Q: The target is a bacterial carrier domain-containing protein, with this sequence: MEELLTKVRTAFQSAFSIDPQTVTIDTVPSDVPAWDSMGHVTLASSLEQAFGLTFDVDDLMAMEDVKSICRVVQSKLGQVQRA

The starting binder is a nanobody, numbered sequentially along its chain: DVQLVESGGGLVQAGGSLRLSCAASGFTFSSHAMYWGRQAPGKGREWVSGINPSGFFKAYASSVKGRFTISRDNAKNTLYLQMNNLKPEDTALYYCVKSNAGGVSWGSFDDDDYYWGQGTQVTVSS

Computed backbone of the complex, before any changes:
């Protein structure tokens, strides 16, 4: 979880140019002004690069907050590693 | 019982506009991702647009991007699709679609995770 959150924070920094330490497991879109619909796509791209993953539309729909992002990433990593 | 009732379809000239509505009941609307799908005559069902539970993220198929706008009003349990600059190829039965997974779908889009309404017909004449 801490290693995963560190990479998520890096993705937020890359996407929104914010201090990654402000991102916590409880962070929601209203806490991050740049995290709007266009920003969500940018963030998803940064997450793909940070984790070596590819997200589909269903994944983006599930990413409601940082907690949900962590769940989606964990699920996708489990799928890739089992292959 | 989950109920999705689409309305707002009709016959419109190419270049015209329509606004579709979907009245939802029987579930906690604000907790679910919602989608618009369509099926043209003799073709399979096609994803058109999606919107996450809070409504901050919206996605569109490339064929409709820039012309269609999805929205939702969680206080009214209503999903919308604004369709502008309509083309004959947009002619289809348009469905309101609910996810069954509470707004989170862990890697499955092709099982019984979705509920589809009855549809509203959109016909675009040239």
């Amino acid at each position: 979880m801490e290693e995963l959150l560190t990479k998520v924070r890096t993705a937020f920094q890359s996407a929104f140019s914010i201090d990654p330490q402000t991102v916590t497991i409880d962070t929601v879109p209203s806490d991050v002004p740049a995290w709007d619909s266009m920003g969500h796509v940018t963030l998803a791209s940064s997450l793909e690069q940070a984790f070596g993953l590819t997200f589909d539309v269903d994944d983006l729909m599930a990413m409601e907050d940082v907690k949900s992002i962590c769940r989606v990433v964990q699920s996708k990593l489990g799928q890739v590693q089992r292959a | 019982d989950v109920q999705l009732v689409e309305s707002g379809g009709g016959l419109v000239q190419a270049g015209g506009s329509l606004r579709l509505s979907c009245a939802a009941s029987g579930f906690t609307f604000s907790s679910h991702a919602m989608y618009w799908g369509r099926q043209a005559p003799g073709k399979g069902r096609e994803w058109v647009s999606g919107i996450n539970p809070s409504g901050f993220f919206k996605a569109y198929a490339s064929s409709v991007k820039g012309r269609f706008t999805i929205s939702r009003d969680n206080a009214k349990n209503t999903l919308y699709l604004q369709m502008n600059n309509l083309k004959p190829e947009d002619t289809a039965l348009y469905y309101c679609v609910k996810s069954n997974a509470g707004g989170v779908s862990w890697g499955s889009f092709d099982d019984d995770d979705y509920y589809w309404g009855q549809g509203t017909q959109v016909t675009v004449s040239s």

A: Every structure and binding outcome here is computed, and nothing has been measured.

Q: The first mutant combines Y35F and F56P. In the binder's CDR1, Y35 hydrogen-bonds to target D58 and packs against M61; in CDR2, F56 rests on target P29, W35 and H40. Is this an upgrade?

A: No, a predicted downgrade, with no reliable binding pose. Phenylalanine lacks tyrosine's hydroxyl, and proline trades a broad ring for a backbone constraint. Either could be responsible.

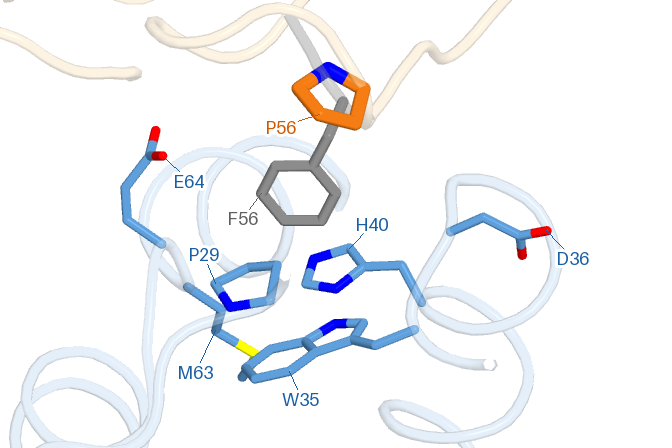
F56P near target P29, W35 and H40, with the old side chain gray, the new one orange and target residues blue. In every panel, a dashed line is a polar contact in that particular model; a bond that most other predictions lack is treated as absent in the text.

Q: Binder F57, in CDR2, lies against target H40, V41, L60 and M61. What happens to affinity when F57S comes with Y35N, at the D58 and M61 contact?

A: Predicted affinity falls, and the docking becomes uncertain. Both replacements put small polar groups where rings cover greasy surface, though their effects cannot be separated.

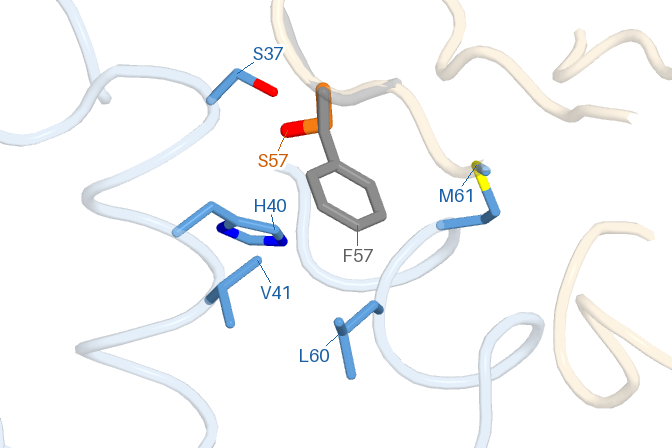
F57S near target H40, V41, L60 and M61.

Q: Good or bad for binding: F57N alone, on that same patch?

A: Bad, by prediction, and no convincing complex forms. Asparagine is probably too small and polar to cover the target's valine, leucine and methionine.

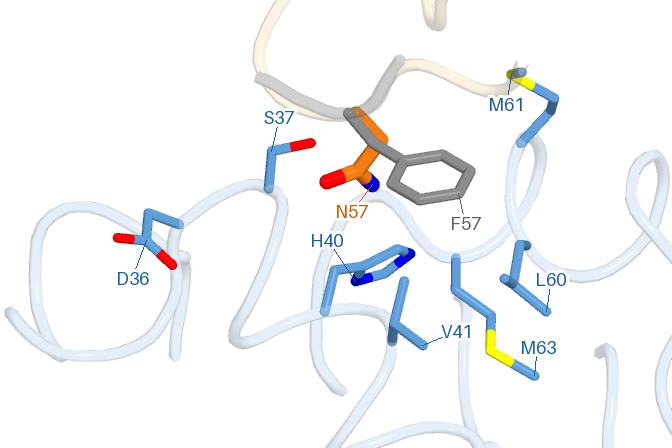
F57N beside target H40, V41, L60 and M61.

Q: Imagine Y35Q with S105R. The tyrosine contacts target D58 and M61, while the CDR3 serine has no lasting partner. How does affinity compare with the incumbent, the best design so far?

A: It is predicted to be lower, with the pose unresolved. Glutamine can hydrogen-bond but offers no ring for packing, and arginine adds bulk and charge. Either might matter.

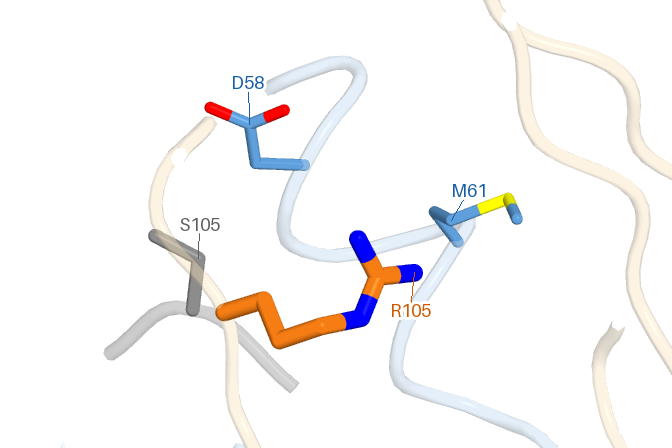
S105R with target D58 and M61.

Q: In CDR2, N52 touches target M61 and E64 and hydrogen-bonds to the latter. Is the N52Y mutant tighter or looser?

A: Looser in the prediction, with no dependable placement. Tyrosine likely crowds a spot where a short amide reaches the glutamate.

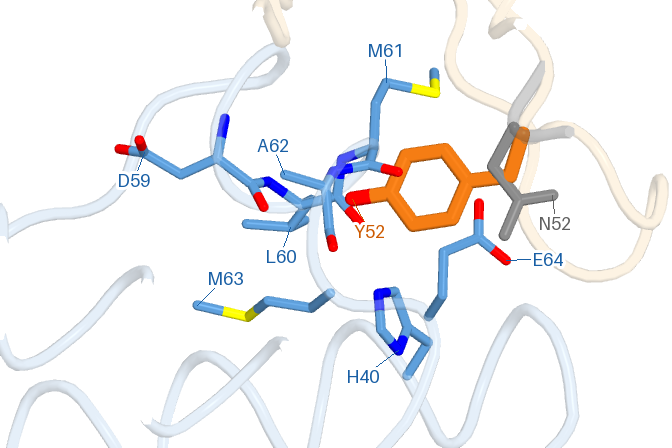
N52Y near target M61 and E64.

Q: Next door, binder P53 packs against target E64. Is P53A an upgrade?

A: Yes, a predicted upgrade, and it becomes the incumbent. A53 makes a backbone hydrogen bond to E64. Proline has no backbone NH, so alanine plausibly frees a donor for the carboxylate.

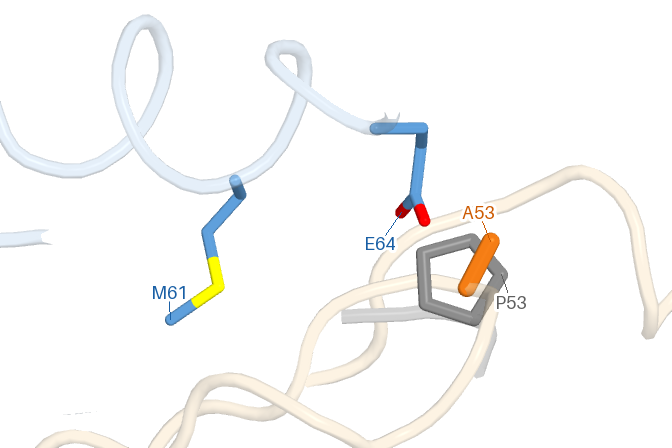
P53A with target M61 and E64.

Q: In the incumbent's CDR2, G50 grazes target M61, and F57 covers H40, L60 and M61. What happens to affinity with G50S and F57V?

A: Computed affinity falls sharply, leaving no trustworthy pose. Serine adds bulk where glycine leaves room, and valine shortens the reach of position 57. This pair alone cannot show which matters.

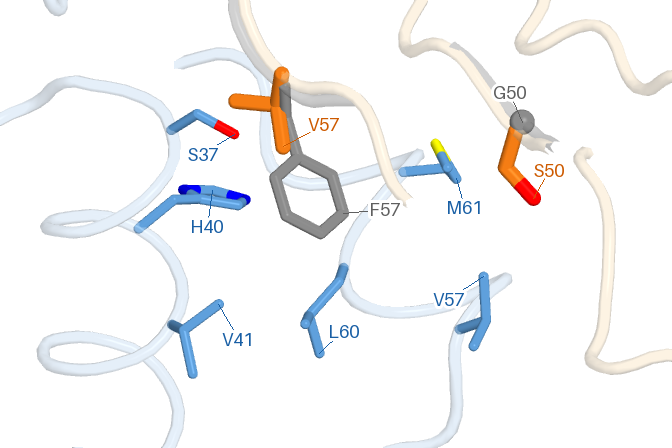
G50S and F57V near target H40, L60 and M61.

Q: Binder Y35 and Y114, the latter in CDR3, both hydrogen-bond to target D58, and Y35 also meets M61. Good or bad: Y35Q with Y114V?

A: Very bad, according to the prediction, and the binder finds no settled position. Removing both tyrosines may leave the aspartate poorly partnered, but their individual shares are unknown.

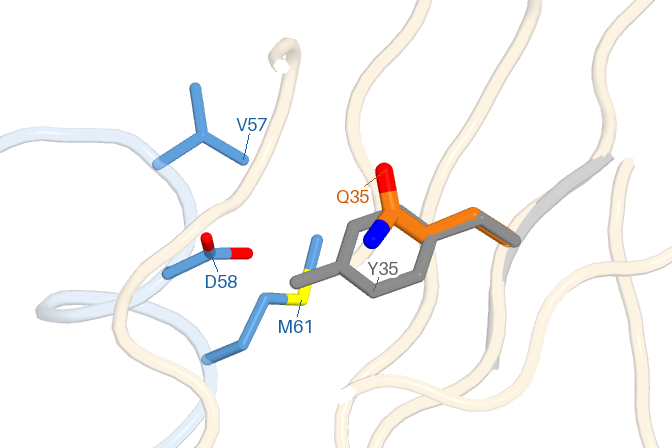
Y35Q near target V57, D58 and M61.

Q: Imagine only F57V, replacing the ring on target H40, L60 and M61. How does affinity compare?

A: It is expected to be far lower, without a credible pose, so this replacement does harm even without G50S. Being hydrophobic seems insufficient; the patch probably needs the ring's size and flat shape.

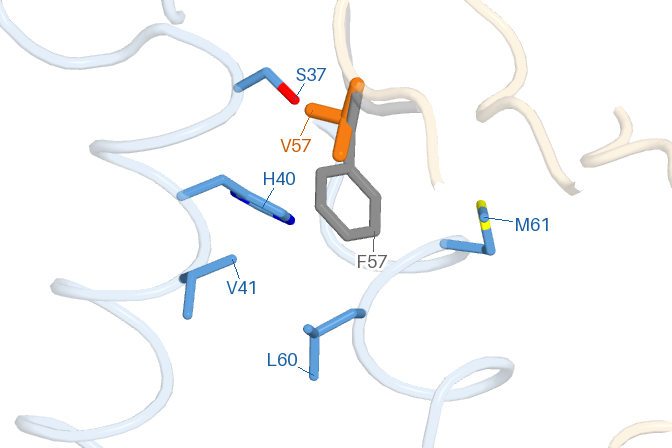
F57V beside target H40, L60 and M61.

Q: The incumbent's F56 leans on target P29 and H40. Is F56R tighter or looser?

A: Much looser, as modelled, with no clear docking. Although target D36 and E64 are nearby, a flexible positive side chain apparently cannot substitute for the ring's packing.

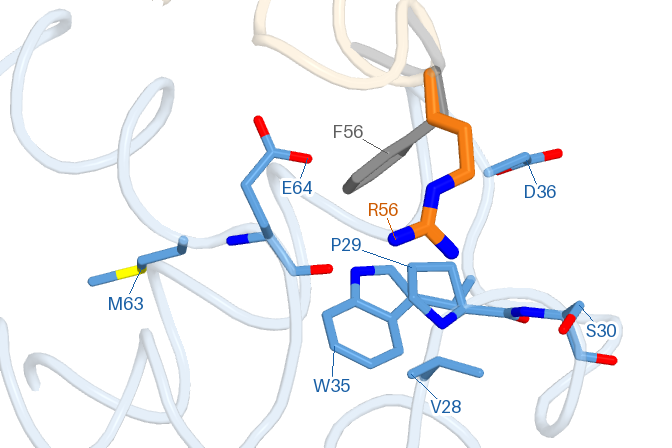
F56R near target P29, W35, D36 and E64.

Q: In CDR2, K58 now only brushes target S37. Is K58T an upgrade?

A: Yes, a predicted upgrade, and it is carried forward. T58 forms a backbone hydrogen bond to S37, as lysine does in the starting design. Threonine favors extended backbones and may steady this contact indirectly.

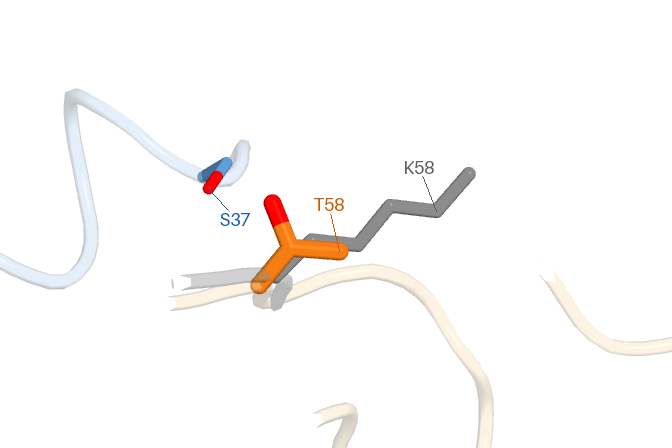
K58T with target S37.

Q: Binder F57 now contacts target S37, H40, L60 and M61, while A59 in CDR2 skims V57 and M61. What happens to affinity with F57P and A59G?

A: Predicted affinity drops steeply, and the pose is in doubt. Proline removes the aromatic ring and glycine may loosen the strand. Losing the ring could suffice, given the earlier mutants.

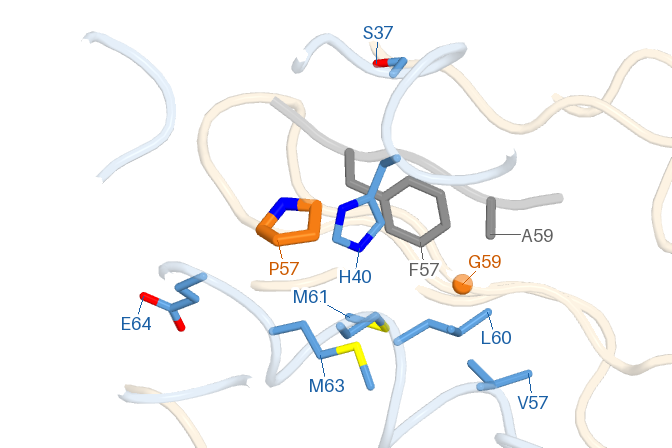
F57P and A59G near target S37, H40, V57, L60 and M61.

Q: Good or bad: A53V, where the backbone bonds to target E64, together with F57T on the patch around L60?

A: Very bad in the prediction, with no well-defined complex. Threonine resembles valine in size and probably leaves the patch similarly uncovered. A53V cannot be judged separately.

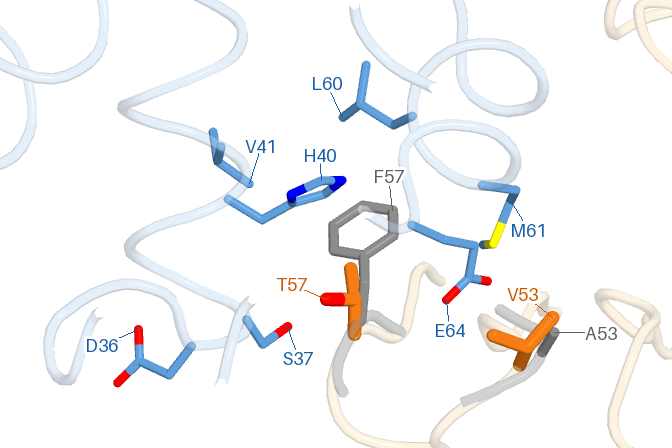
A53V and F57T near target H40, L60, M61 and E64.

Q: Imagine S99L and W106R, both in CDR3. The serine has no persistent contact, and the tryptophan's backbone hydrogen-bonds to target D58. How does affinity compare?

A: Predicted affinity is higher, making this the incumbent. L99 packs against D58, while R106 has no regular partner. Elsewhere, binder A33 gains contact with target M61, and binder F57 with V41. Leucine may fill a gap and help seat the binder, but neither replacement is tested alone.

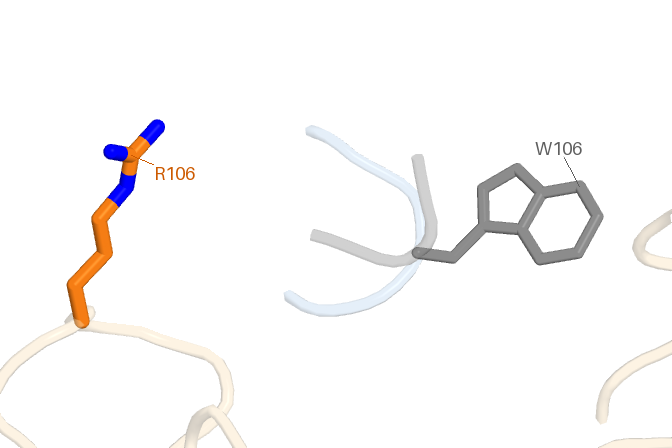
W106R, with no target residue close enough to be drawn.

Q: Neither S105 nor D113 in CDR3 keeps contact with the target. Is the mutant with S105G and D113N tighter or looser?

A: Tighter, as computed, and both replacements are kept. G105 lightly touches target D56 and D58, while N113 still has no stable contact. These contacts explain little. Glycine might let the loop settle, or shedding a negative charge might ease the approach to an acidic surface.

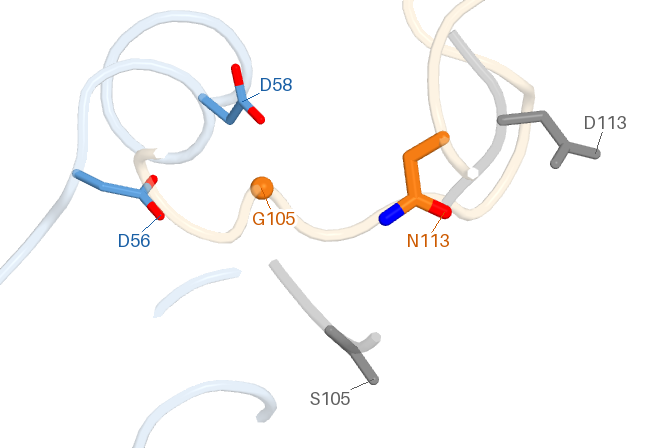
S105G and D113N with target D56 and D58.

Q: Binder F56 sits on target P29, W35 and H40, and F57 on S37, H40, V41, L60 and M61. Is F56H with F57M an upgrade?

A: No, a large predicted downgrade, with no secure pose. Histidine is smaller and more polar, while methionine is greasy but not flat. Either or both may spoil the fit.

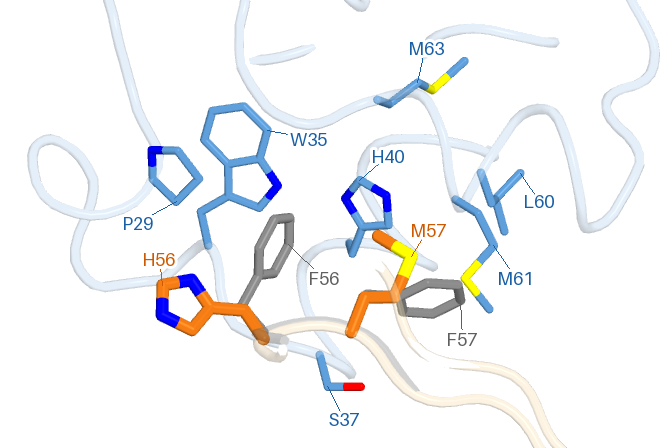
F56H and F57M near target P29, W35, H40, L60 and M61.

Q: In CDR1, A33 packs against target M61. What happens to affinity with A33D?

A: Modelled affinity plunges, and no plausible docking emerges. Aspartate would likely bury a charge against methionine, and could also repel the target's nearby E64.

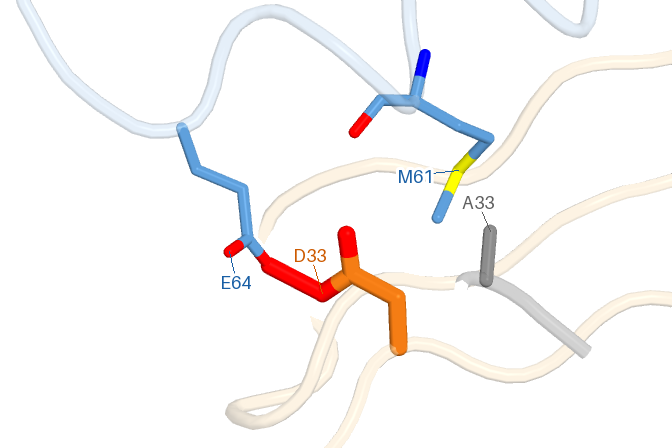
A33D near target M61 and E64.

Q: Good or bad: I51L, at a CDR2 position with marginal contact to target M61, plus F57M on the patch from S37 to M61?

A: Very bad for predicted binding, again without a reliable pose. Both mutants containing F57M fare poorly, which suggests methionine cannot replace the ring, although each carries another replacement.

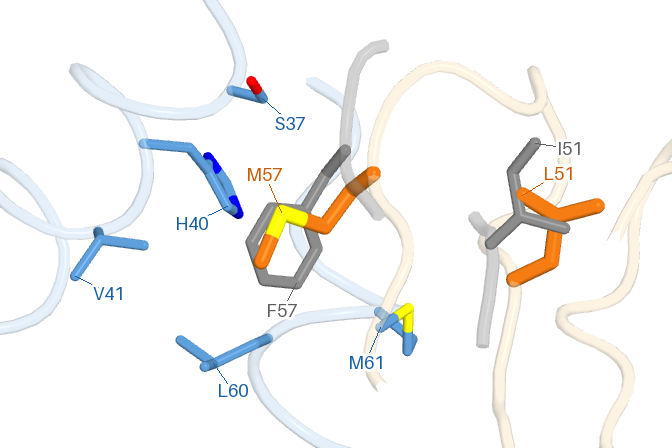
I51L and F57M near target H40, V41, L60 and M61.

Q: Which design is best overall?

A: The one carrying P53A, K58T, S99L, S105G, W106R and D113N. It is predicted to bind far better than the start, with moderate confidence in its interface.

Its sequence is: DVQLVESGGGLVQAGGSLRLSCAASGFTFSSHAMYWGRQAPGKGREWVSGINASGFFTAYASSVKGRFTISRDNAKNTLYLQMNNLKPEDTALYYCVKLNAGGVGRGSFDDDNYYWGQGTQVTVSS

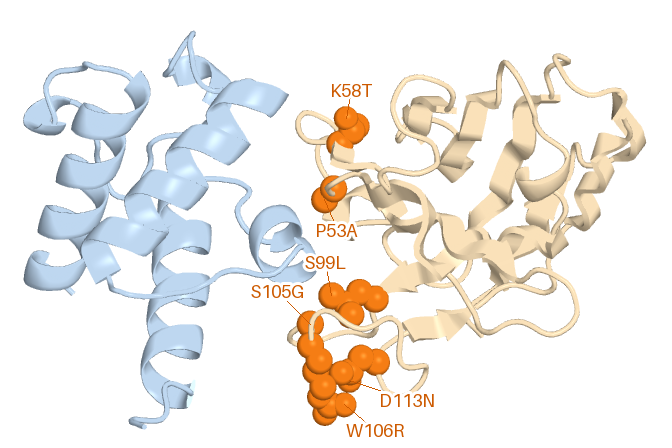
The final complex, with the target pale blue, the binder pale orange and side chains that differ from the start as orange spheres.

Q: What does this target want from a binder?

A: The predictions favor aromatic cover for its nonpolar surface: binder F56 over target P29, W35 and H40, and binder F57 over S37, H40, V41, L60 and M61. Small, uncharged A33 suits target M61, and framework W47 rests on target V57.

They also favor hydrogen-bond partners for its acidic residues. Target E64 takes compact N52, A53 and S54, with alanine preferred over proline at 53. Target D58 takes bonds from Y35 and Y114 and packing from L99, though these positions are only ever changed alongside others. The backbones of binder T58 and G107 bond to target S37 and D56, respectively.

The predictions argue against smaller or polar side chains at binder position 57, arginine at 56, a bulky ring at 52 and negative charge at 33. They favor keeping the aromatic core while refining the backbone contacts and CDR3 around it.